# Side-chain chemistry of a minibinder against a DUF2513 protein

This site asks a binder to cover aromatic rings, prolines and aliphatic side chains while also accommodating the arginines and glutamates around them. Nonpolar groups gain from being shielded from water, whereas charged groups pay for burial unless they find a partner. The target is a DUF2513 domain-containing protein from Enterobacterales, and the binder is a 68-residue miniprotein that meets it with two helices.

Target sequence: MSIPSNLDVFNETVGKTFAFLYETFPRKVTIDICALTGVSELTFEEDRSSRRQLVEALELRRDSIAWLVDAGYVSAKSSPPHYFSDAVLTAKGLELLKLDPESLKQSFGDKLVDAAKSGSMDAIKSTASSALTTGLSFAFKSLLG

Starting binder: MSDEEVKRIKESFRSNYKTNRAYEARRLEEARARGASPAEVEAAERALLQVDADYHRQMYDLVKLELN

This is the structural model for those sequences.
Amino acid sequence: MSIPSNLDVFNETVGKTFAFLYETFPRKVTIDICALTGVSELTFEEDRSSRRQLVEALELRRDSIAWLVDAGYVSAKSSPPHYFSDAVLTAKGLELLKLDPESLKQSFGDKLVDAAKSGSMDAIKSTASSALTTGLSFAFKSLLG
Amino acid sequence: MSDEEVKRIKESFRSNYKTNRAYEARRLEEARARGASPAEVEAAERALLQVDADYHRQMYDLVKLELN
Repeated sequence: MSIPSNLDVFNETVGKTFAFLYETFPRKVTIDICALTGVSELTFEEDRSSRRQLVEALELRRDSIAWLVDAGYVSAKSSPPHYFSDAVLTAKGLELLKLDPESLKQSFGDKLVDAAKSGSMDAIKSTASSALTTGLSFAFKSLLG
Repeated sequence: MSDEEVKRIKESFRSNYKTNRAYEARRLEEARARGASPAEVEAAERALLQVDADYHRQMYDLVKLELN
């Protein structure tokens, strides 16, 4: 069984974050990274190798959400190591998730919420990747226009 | 840092966490039981969350020291 790539983890984390914040919009909420993503909390009952793996897993998910904040899709304050407070979609994030491409027959946001509720990790990752790719395309096209 | 120092620090963090969490959880239960205002209940919920957040930060910091 292969170790998931950073990009796989990023897409999954992004999709779960978007689904959560789309459902709670416009309320400011707390993101608990461990609760959202399923990464276990550190208890020091683990051996040293396992503790290193948990820290690395936590950091990759935290950095993924931080990227959404830095890219302007999410407004939040980081509360390390595994919380973001006052989290809400920005106008840019909401606009992206309201897009309704023909192939989906529903918005990215609605698709992500459905995928998160069904537990389909493949659908979460693919939809998150498609949404972000579409967002980058809009930014590029607006510069050309 | 030696393994013995890490163990001692871990046990101290766990002991403080257990005490602090029990206190804040009891305060939240009592606020709900007496029908305290939403603002008071929210403050108690935030205080409990802060205890969990502080403990998790302590454990994270300790692991980072261990790995370095």

Every structure and outcome here reflects how a prediction model sees the interface, and none comes from an experiment. Each mutant is made from the baseline, meaning the best design so far, and is compared with it. Substitutions are always in the binder.

## The end of helix 2 and its neighbouring tyrosine

The first mutant is E66→W, and the predicted effect is negative. In the baseline, E66 sits near the end of helix 2 and forms salt bridges with target R48 and R51. Tryptophan offers a large ring but no charge to balance those arginines. The mutant cannot be placed reliably on the target, so lost charge pairing is an inference from the baseline structure.

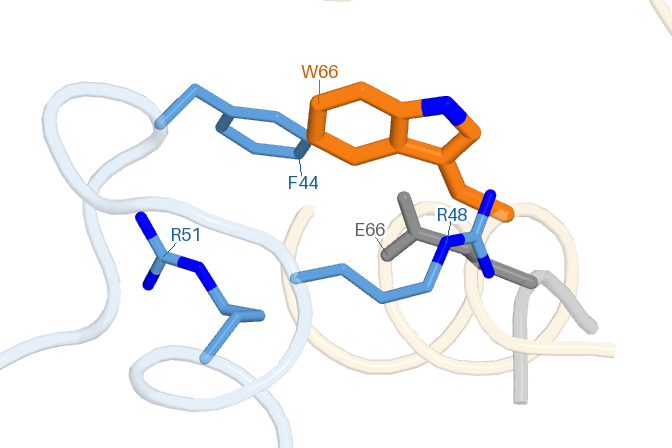
E66→W beside target F44, R48 and R51, with the old side chain in gray, the new one in orange and target residues in blue. Throughout, dashed lines are the polar contacts of just the one model drawn; the text goes by what most predictions agree on, which may be fewer bonds.

For Y60→L, the predicted effect is strongly negative. This helix 2 tyrosine lies against target L42, V55, L58, E59 and P81, and hydrogen bonds to target E59 and R62. Leucine remains hydrophobic but is shorter and has no hydroxyl. No dependable binding geometry emerges, plausibly because leucine cannot serve the nonpolar and polar parts of this site together.

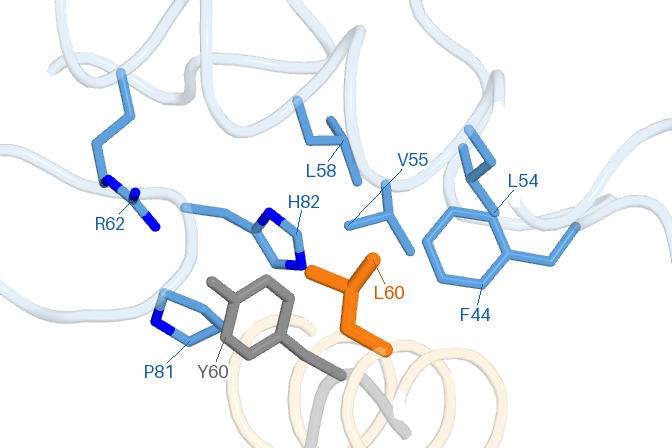
Y60→L among target V55, L58, R62 and P81.

Reversing a charge with E66→K has a negative predicted effect. Lysine puts a positive group where glutamate pairs with target R48 and R51. Repulsion is a reasonable explanation, although the modelled complex is too uncertain to show where the lysine goes.

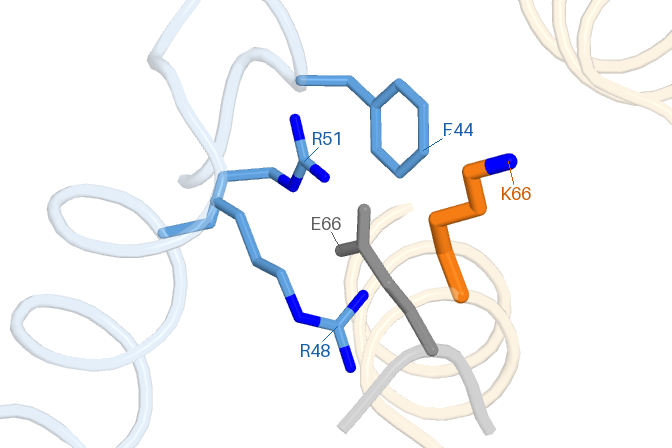
E66→K with target F44, R48 and R51.

The double mutant R57→V/L67→Y comes out strongly negative in the prediction. On the baseline's helix 2, R57 rests against target P81 and L67 against target R52. One substitution shortens a flexible, charged side chain, while the other adds aromatic bulk near the binder's end. The new contacts are unresolved, and this mutant alone cannot assign the loss to either change.

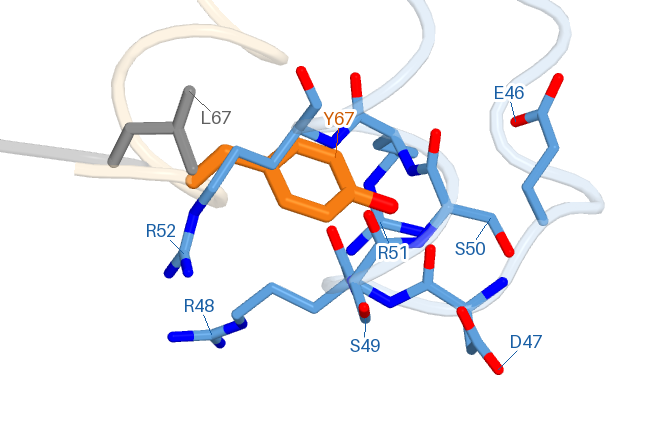
L67→Y near target R48, R51 and R52, with the mutant laid onto the earlier design's pose.

With E66→I, the predicted effect is negative. Isoleucine cannot form the salt bridges to target R48 and R51, and the binder's placement is again uncertain. Aromatic, basic and aliphatic replacements all fall below glutamate, which suggests that the missing carboxylate is their shared problem.

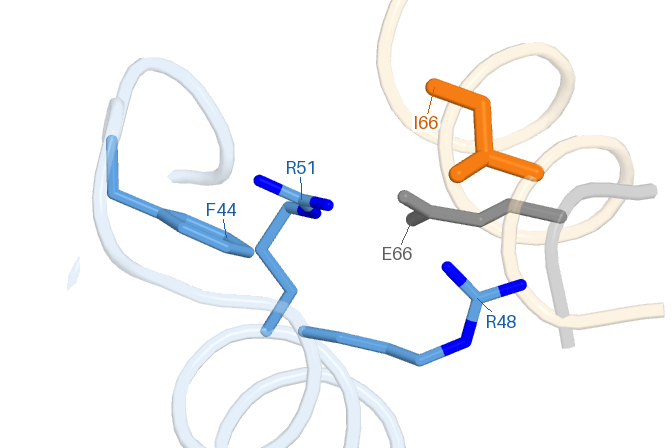
E66→I next to target F44, R48 and R51.

## Along the face of helix 2

D52→A is neutral in its predicted effect. Aspartate only grazes target Y83, and alanine does the same. The position appears to lie at the margin of the interface, where the charge contributes little. The baseline keeps D52.

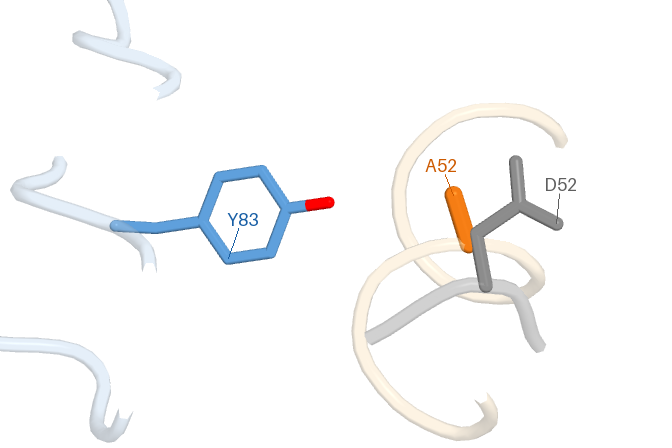
D52→A beside target Y83.

Combining E66→D/L67→Q gives a negative predicted effect. Aspartate preserves the charge that faces target R48 and R51 but is one methylene shorter, and glutamine replaces the leucine against target R52 with a polar amide. Reduced reach could matter, but there is no trustworthy model of the complex, and the substitutions are not separated here.

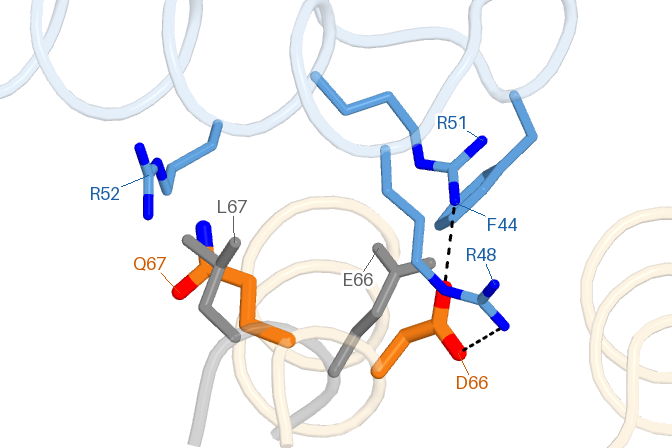
E66→D/L67→Q with target F44, R48, R51 and R52.

The predicted effect of R57→N is negative. Arginine's long side chain reaches target P81 in the baseline, while the mutant's contacts cannot be assigned. Asparagine is shorter and generally less favourable in a helix, and either property could account for the result.

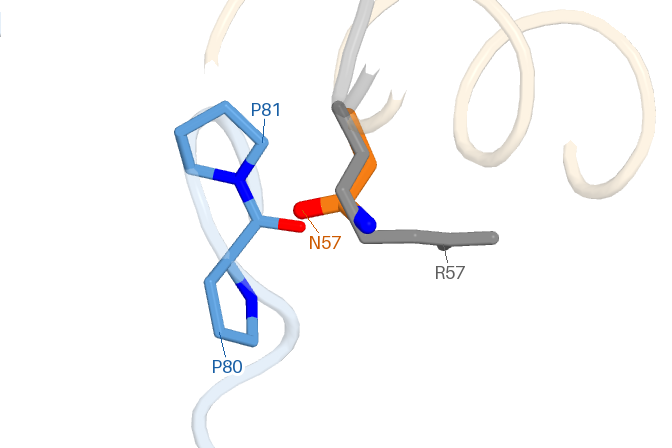
R57→N near target P80 and P81.

A53→M has a strongly positive predicted effect. Alanine already touches target Y83 from helix 2, and methionine keeps that partner with a longer, flexible side chain whose polarizable sulfur suits an aromatic ring. Fuller coverage of the tyrosine is a likely reason for the gain. Nearby contacts also shift: binder H56 now leans on target Y83 as binder L49 leaves it, and binder Y60 exchanges target L58 for P80. This mutant becomes the baseline.

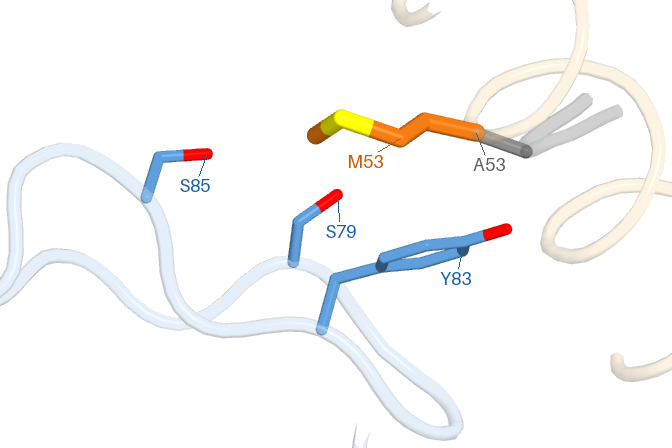
A53→M with target S79, Y83 and S85.

At the same position, M53→T is predicted to be strongly negative. Methionine's contact with target Y83 gives way to a complex with no well-defined arrangement. Threonine is short, polar and branched close to the backbone, so it probably lacks the reach to cover the ring, as alanine seems to.

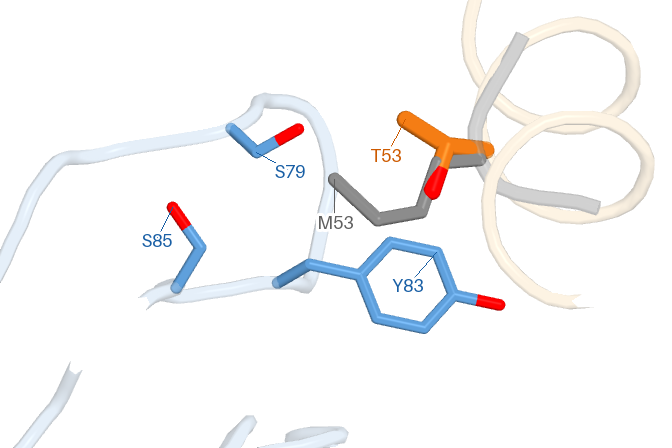
M53→T with target S79, Y83 and S85.

For M53→Y/H56→F, the predicted effect is strongly negative. Binder Y53 contacts target S79, P80 and Y83 and hydrogen bonds to the backbone of that proline. Binder F56 gives up histidine's hydrogen bonds to target E41 and Y83 and sits against target C34, L58, P81 and H82.

Elsewhere, binder V6, L49 and Y60 lose touch with target F44, T30 and P80, respectively, and binder K10 approaches the like-charged target R51. Such scattered changes suggest that the new rings together shift how the binder sits, though neither can be blamed alone. New local contacts evidently do not guarantee a better interface.

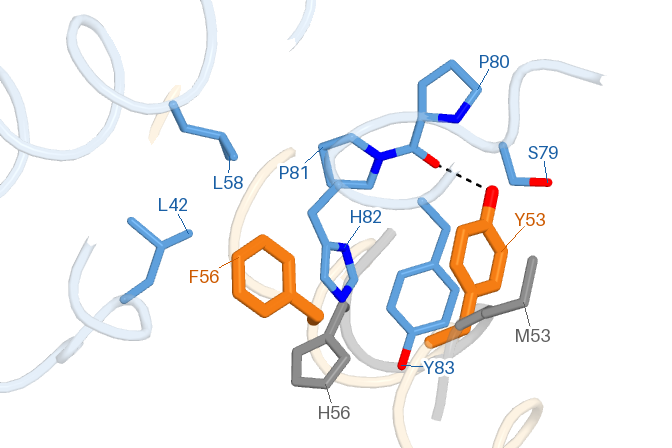
M53→Y/H56→F among target L58, S79, P80, P81, H82 and Y83.

## Around target F44 and the adjacent helix

On its own, L67→Q has a neutral predicted effect, so L67 stays. Leucine lies along target R48 and R52, with a backbone hydrogen bond to the latter, whereas glutamine only brushes target R52 and V55. A backbone hydrogen bond between binder E66 and target R48 also disappears. This tolerance points to E66→D as the likelier cause of the earlier E66→D/L67→Q result, although the baseline has since changed.

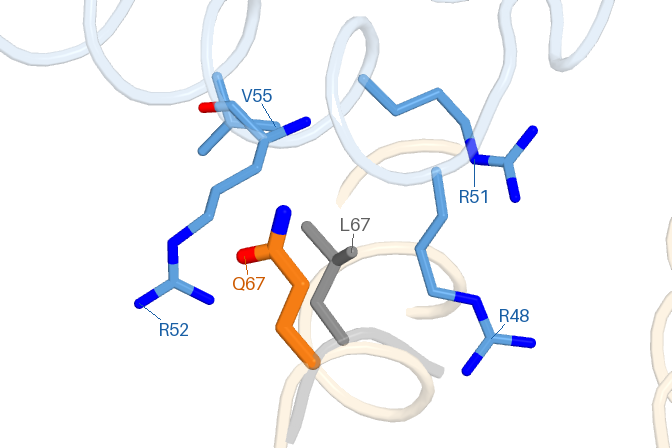
L67→Q beside target R48, R51, R52 and V55.

The prediction for M59→L/Y60→W is negative. Binder L59 retains methionine's contact with target F44 and adds target L42. Binder W60 meets target V55, E59 and P81, but lacks tyrosine's contacts with target L42 and P80 and its hydrogen bonds to target E59 and R62. Binder H56 also gains target P81, while binder V6 loses target F44. A need for the tyrosine hydroxyl would fit both this mutant and Y60→L, but the paired substitution leaves that unproven.

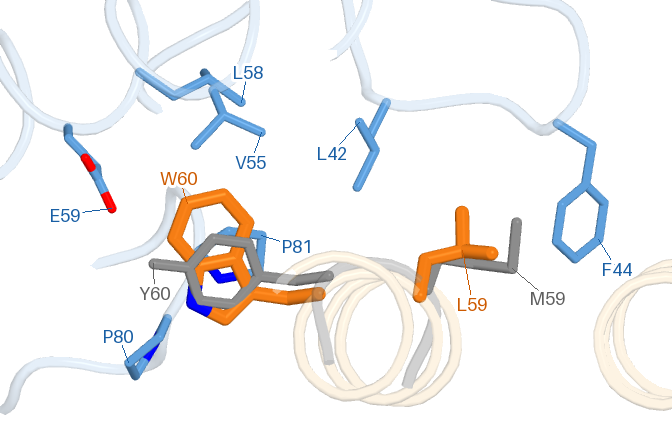
M59→L/Y60→W among target L42, F44, V55, E59, P80 and P81.

V63→K produces a strongly negative predicted effect. From helix 2, valine nestles against target L42, F44 and R51. Lysine would bring a longer, positive side chain into a largely nonpolar spot beside an arginine. The cost of burying that charge is a plausible cause, though the prediction does not settle on a bound arrangement.

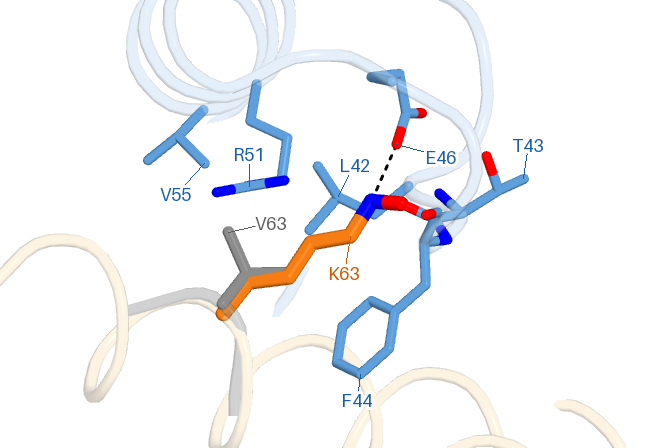
V63→K near target L42, F44, R51 and V55.

On helix 1, V6→W is predicted to be neutral. Valine touches target F44, but tryptophan finds no consistent partner. Binder F13 picks up target F44 and binder M59 reaches target L42, while binder H56 loses its packing against target E41 and its hydrogen bond to target Y83. Binder K10 also moves near target R51. These changes may offset one another, and the baseline retains V6.

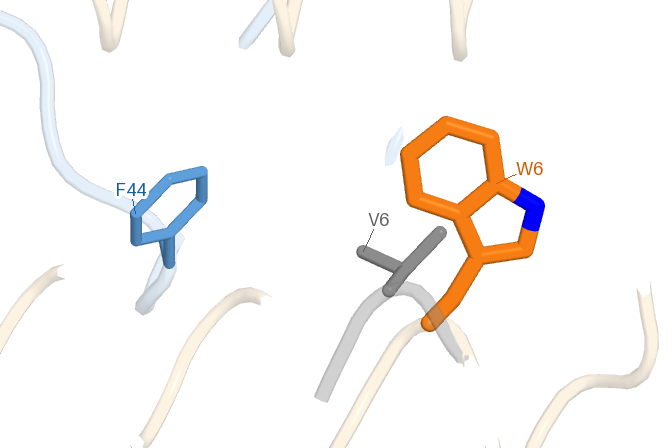
V6→W with target F44.

D52→A/L67→Y leaves the prediction essentially unchanged. Binder position 52 still only skims target Y83, and Y67 keeps leucine's contact with target R52, though not the backbone hydrogen bond or the contact with target R48. Binder M59 gains target L42 as binder Y60 loses it, and binder H56 no longer rests against target E41. Neither substitution is carried forward. Since tyrosine is tolerated here, R57→V becomes the likelier source of the loss in R57→V/L67→Y, allowing for the different baseline.

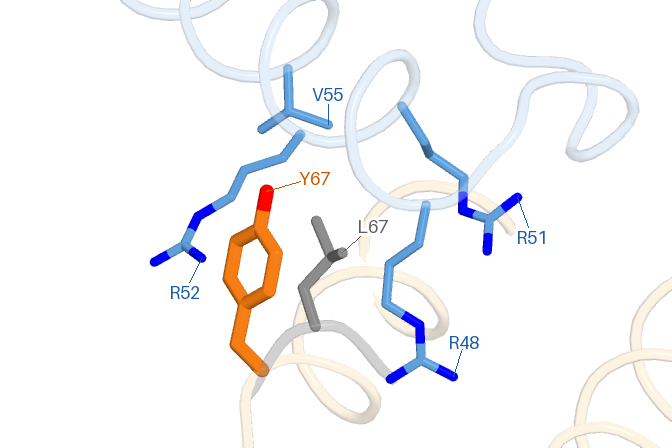
L67→Y beside target R48, R51, R52 and V55.

The predicted effect of V6→M/K64→Q is neutral, and the baseline stands. Methionine, like tryptophan, makes no lasting contact in place of valine's with target F44. On helix 2, glutamine gives up lysine's salt bridge to target E59 and only lightly meets target V55 and E59. Around them, binder Y55 gains target F44 as binder V63 loses it, binder M59 reaches target L42, and binder K10 nears target R51. The K64 salt bridge seems more dispensable than those made by E66.

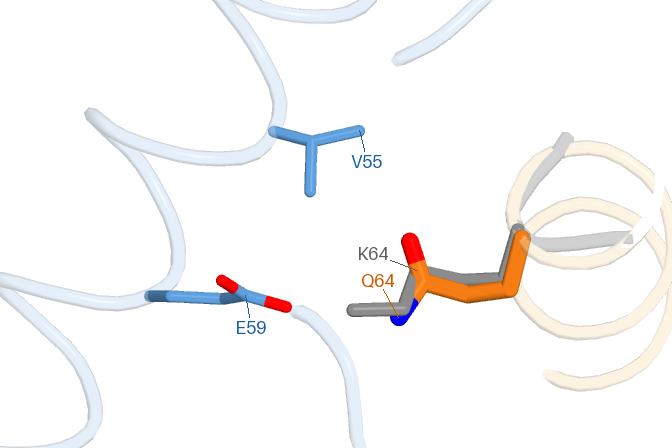
K64→Q with target V55 and E59.

## The target loop from E41 to E45

With M59→V, the predicted effect is positive. Methionine contacts target F44, whereas valine lies against target L42, T43 and F44. Its compact, branched shape may let helix 2 fit this loop more closely. On helix 1, F13 takes over from V6 against target F44, and the gain comes despite binder K10 approaching target R51. V59 joins M53 in the baseline.

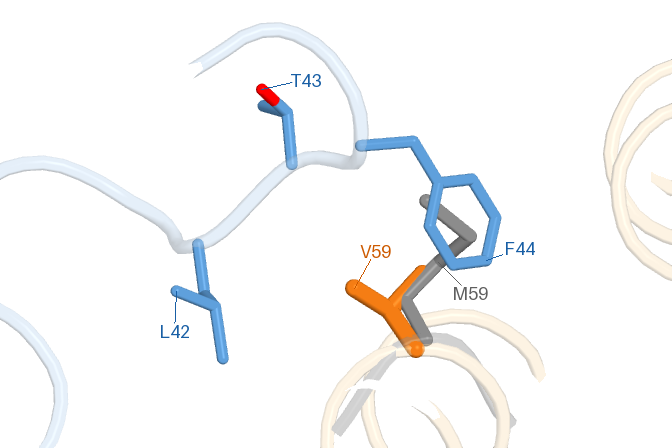
M59→V against target L42, T43 and F44.

R14→K/H56→F has a positive predicted effect, and both substitutions are kept. On helix 1, lysine preserves arginine's contact with target F44 and its salt bridge to target E45. On helix 2, histidine in this baseline touches target E41, H82 and Y83, and phenylalanine retains target E41 and H82. The contacts do not explain the gain or show which substitution supplies it. Because H56→F also occurs in the strongly negative M53→Y/H56→F, that earlier loss may reflect binder Y53 or the surrounding combination of side chains.

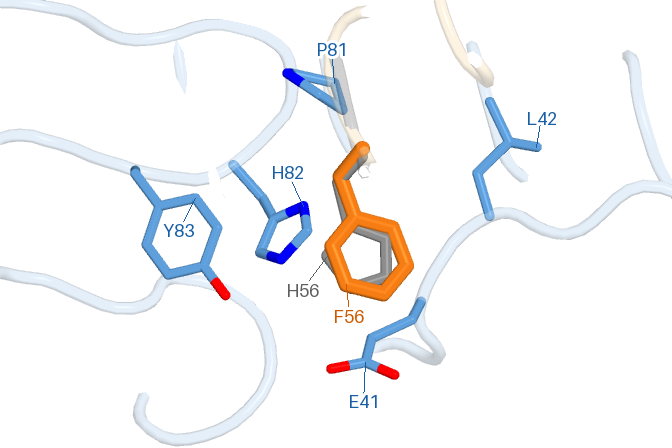
H56→F among target E41, L42, P81, H82 and Y83.

## The interface as a whole

The best design carries R14→K/A53→M/H56→F/M59→V. Relative to the start, the predicted effect is strongly positive, and the interface is modelled with confidence.

Final binder: MSDEEVKRIKESFKSNYKTNRAYEARRLEEARARGASPAEVEAAERALLQVDMDYFRQVYDLVKLELN

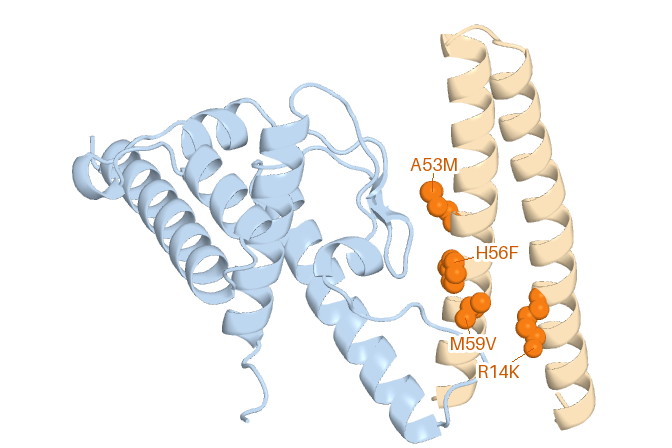
The whole final complex, with the target in pale blue, the binder in pale orange and side chains that differ from the start as orange spheres.

The predictions favor a binder whose helix 2 presents a closely fitted nonpolar face. Methionine at 53, against target Y83, gives the largest isolated gain, and alanine and threonine fare far worse. Valine suits positions 59 and 63, beside target L42 and F44, with binder K10, F13, K14 and L62 also surrounding that phenylalanine. Binder F56 is favored together with K14 when M53 and V59 are present.

The favored polar side chains combine suitable chemistry with reach. Position 60 prefers tyrosine, which covers nonpolar surface while hydrogen bonding to target E59 and R62. Position 66 prefers glutamate, facing target R48 and R51, and position 57 prefers arginine alongside the target's P80–P81 loop. Binder positions 6, 52, 64 and 67 appear more permissive.

The predictions argue against removing the negative charge at 66, placing lysine at 63, shortening the side chain at 53 or 57, replacing Y60, or pairing Y53 with F56. Extra bulk is no general remedy on this target, where the favored side chain grows at 53 and shrinks at 59.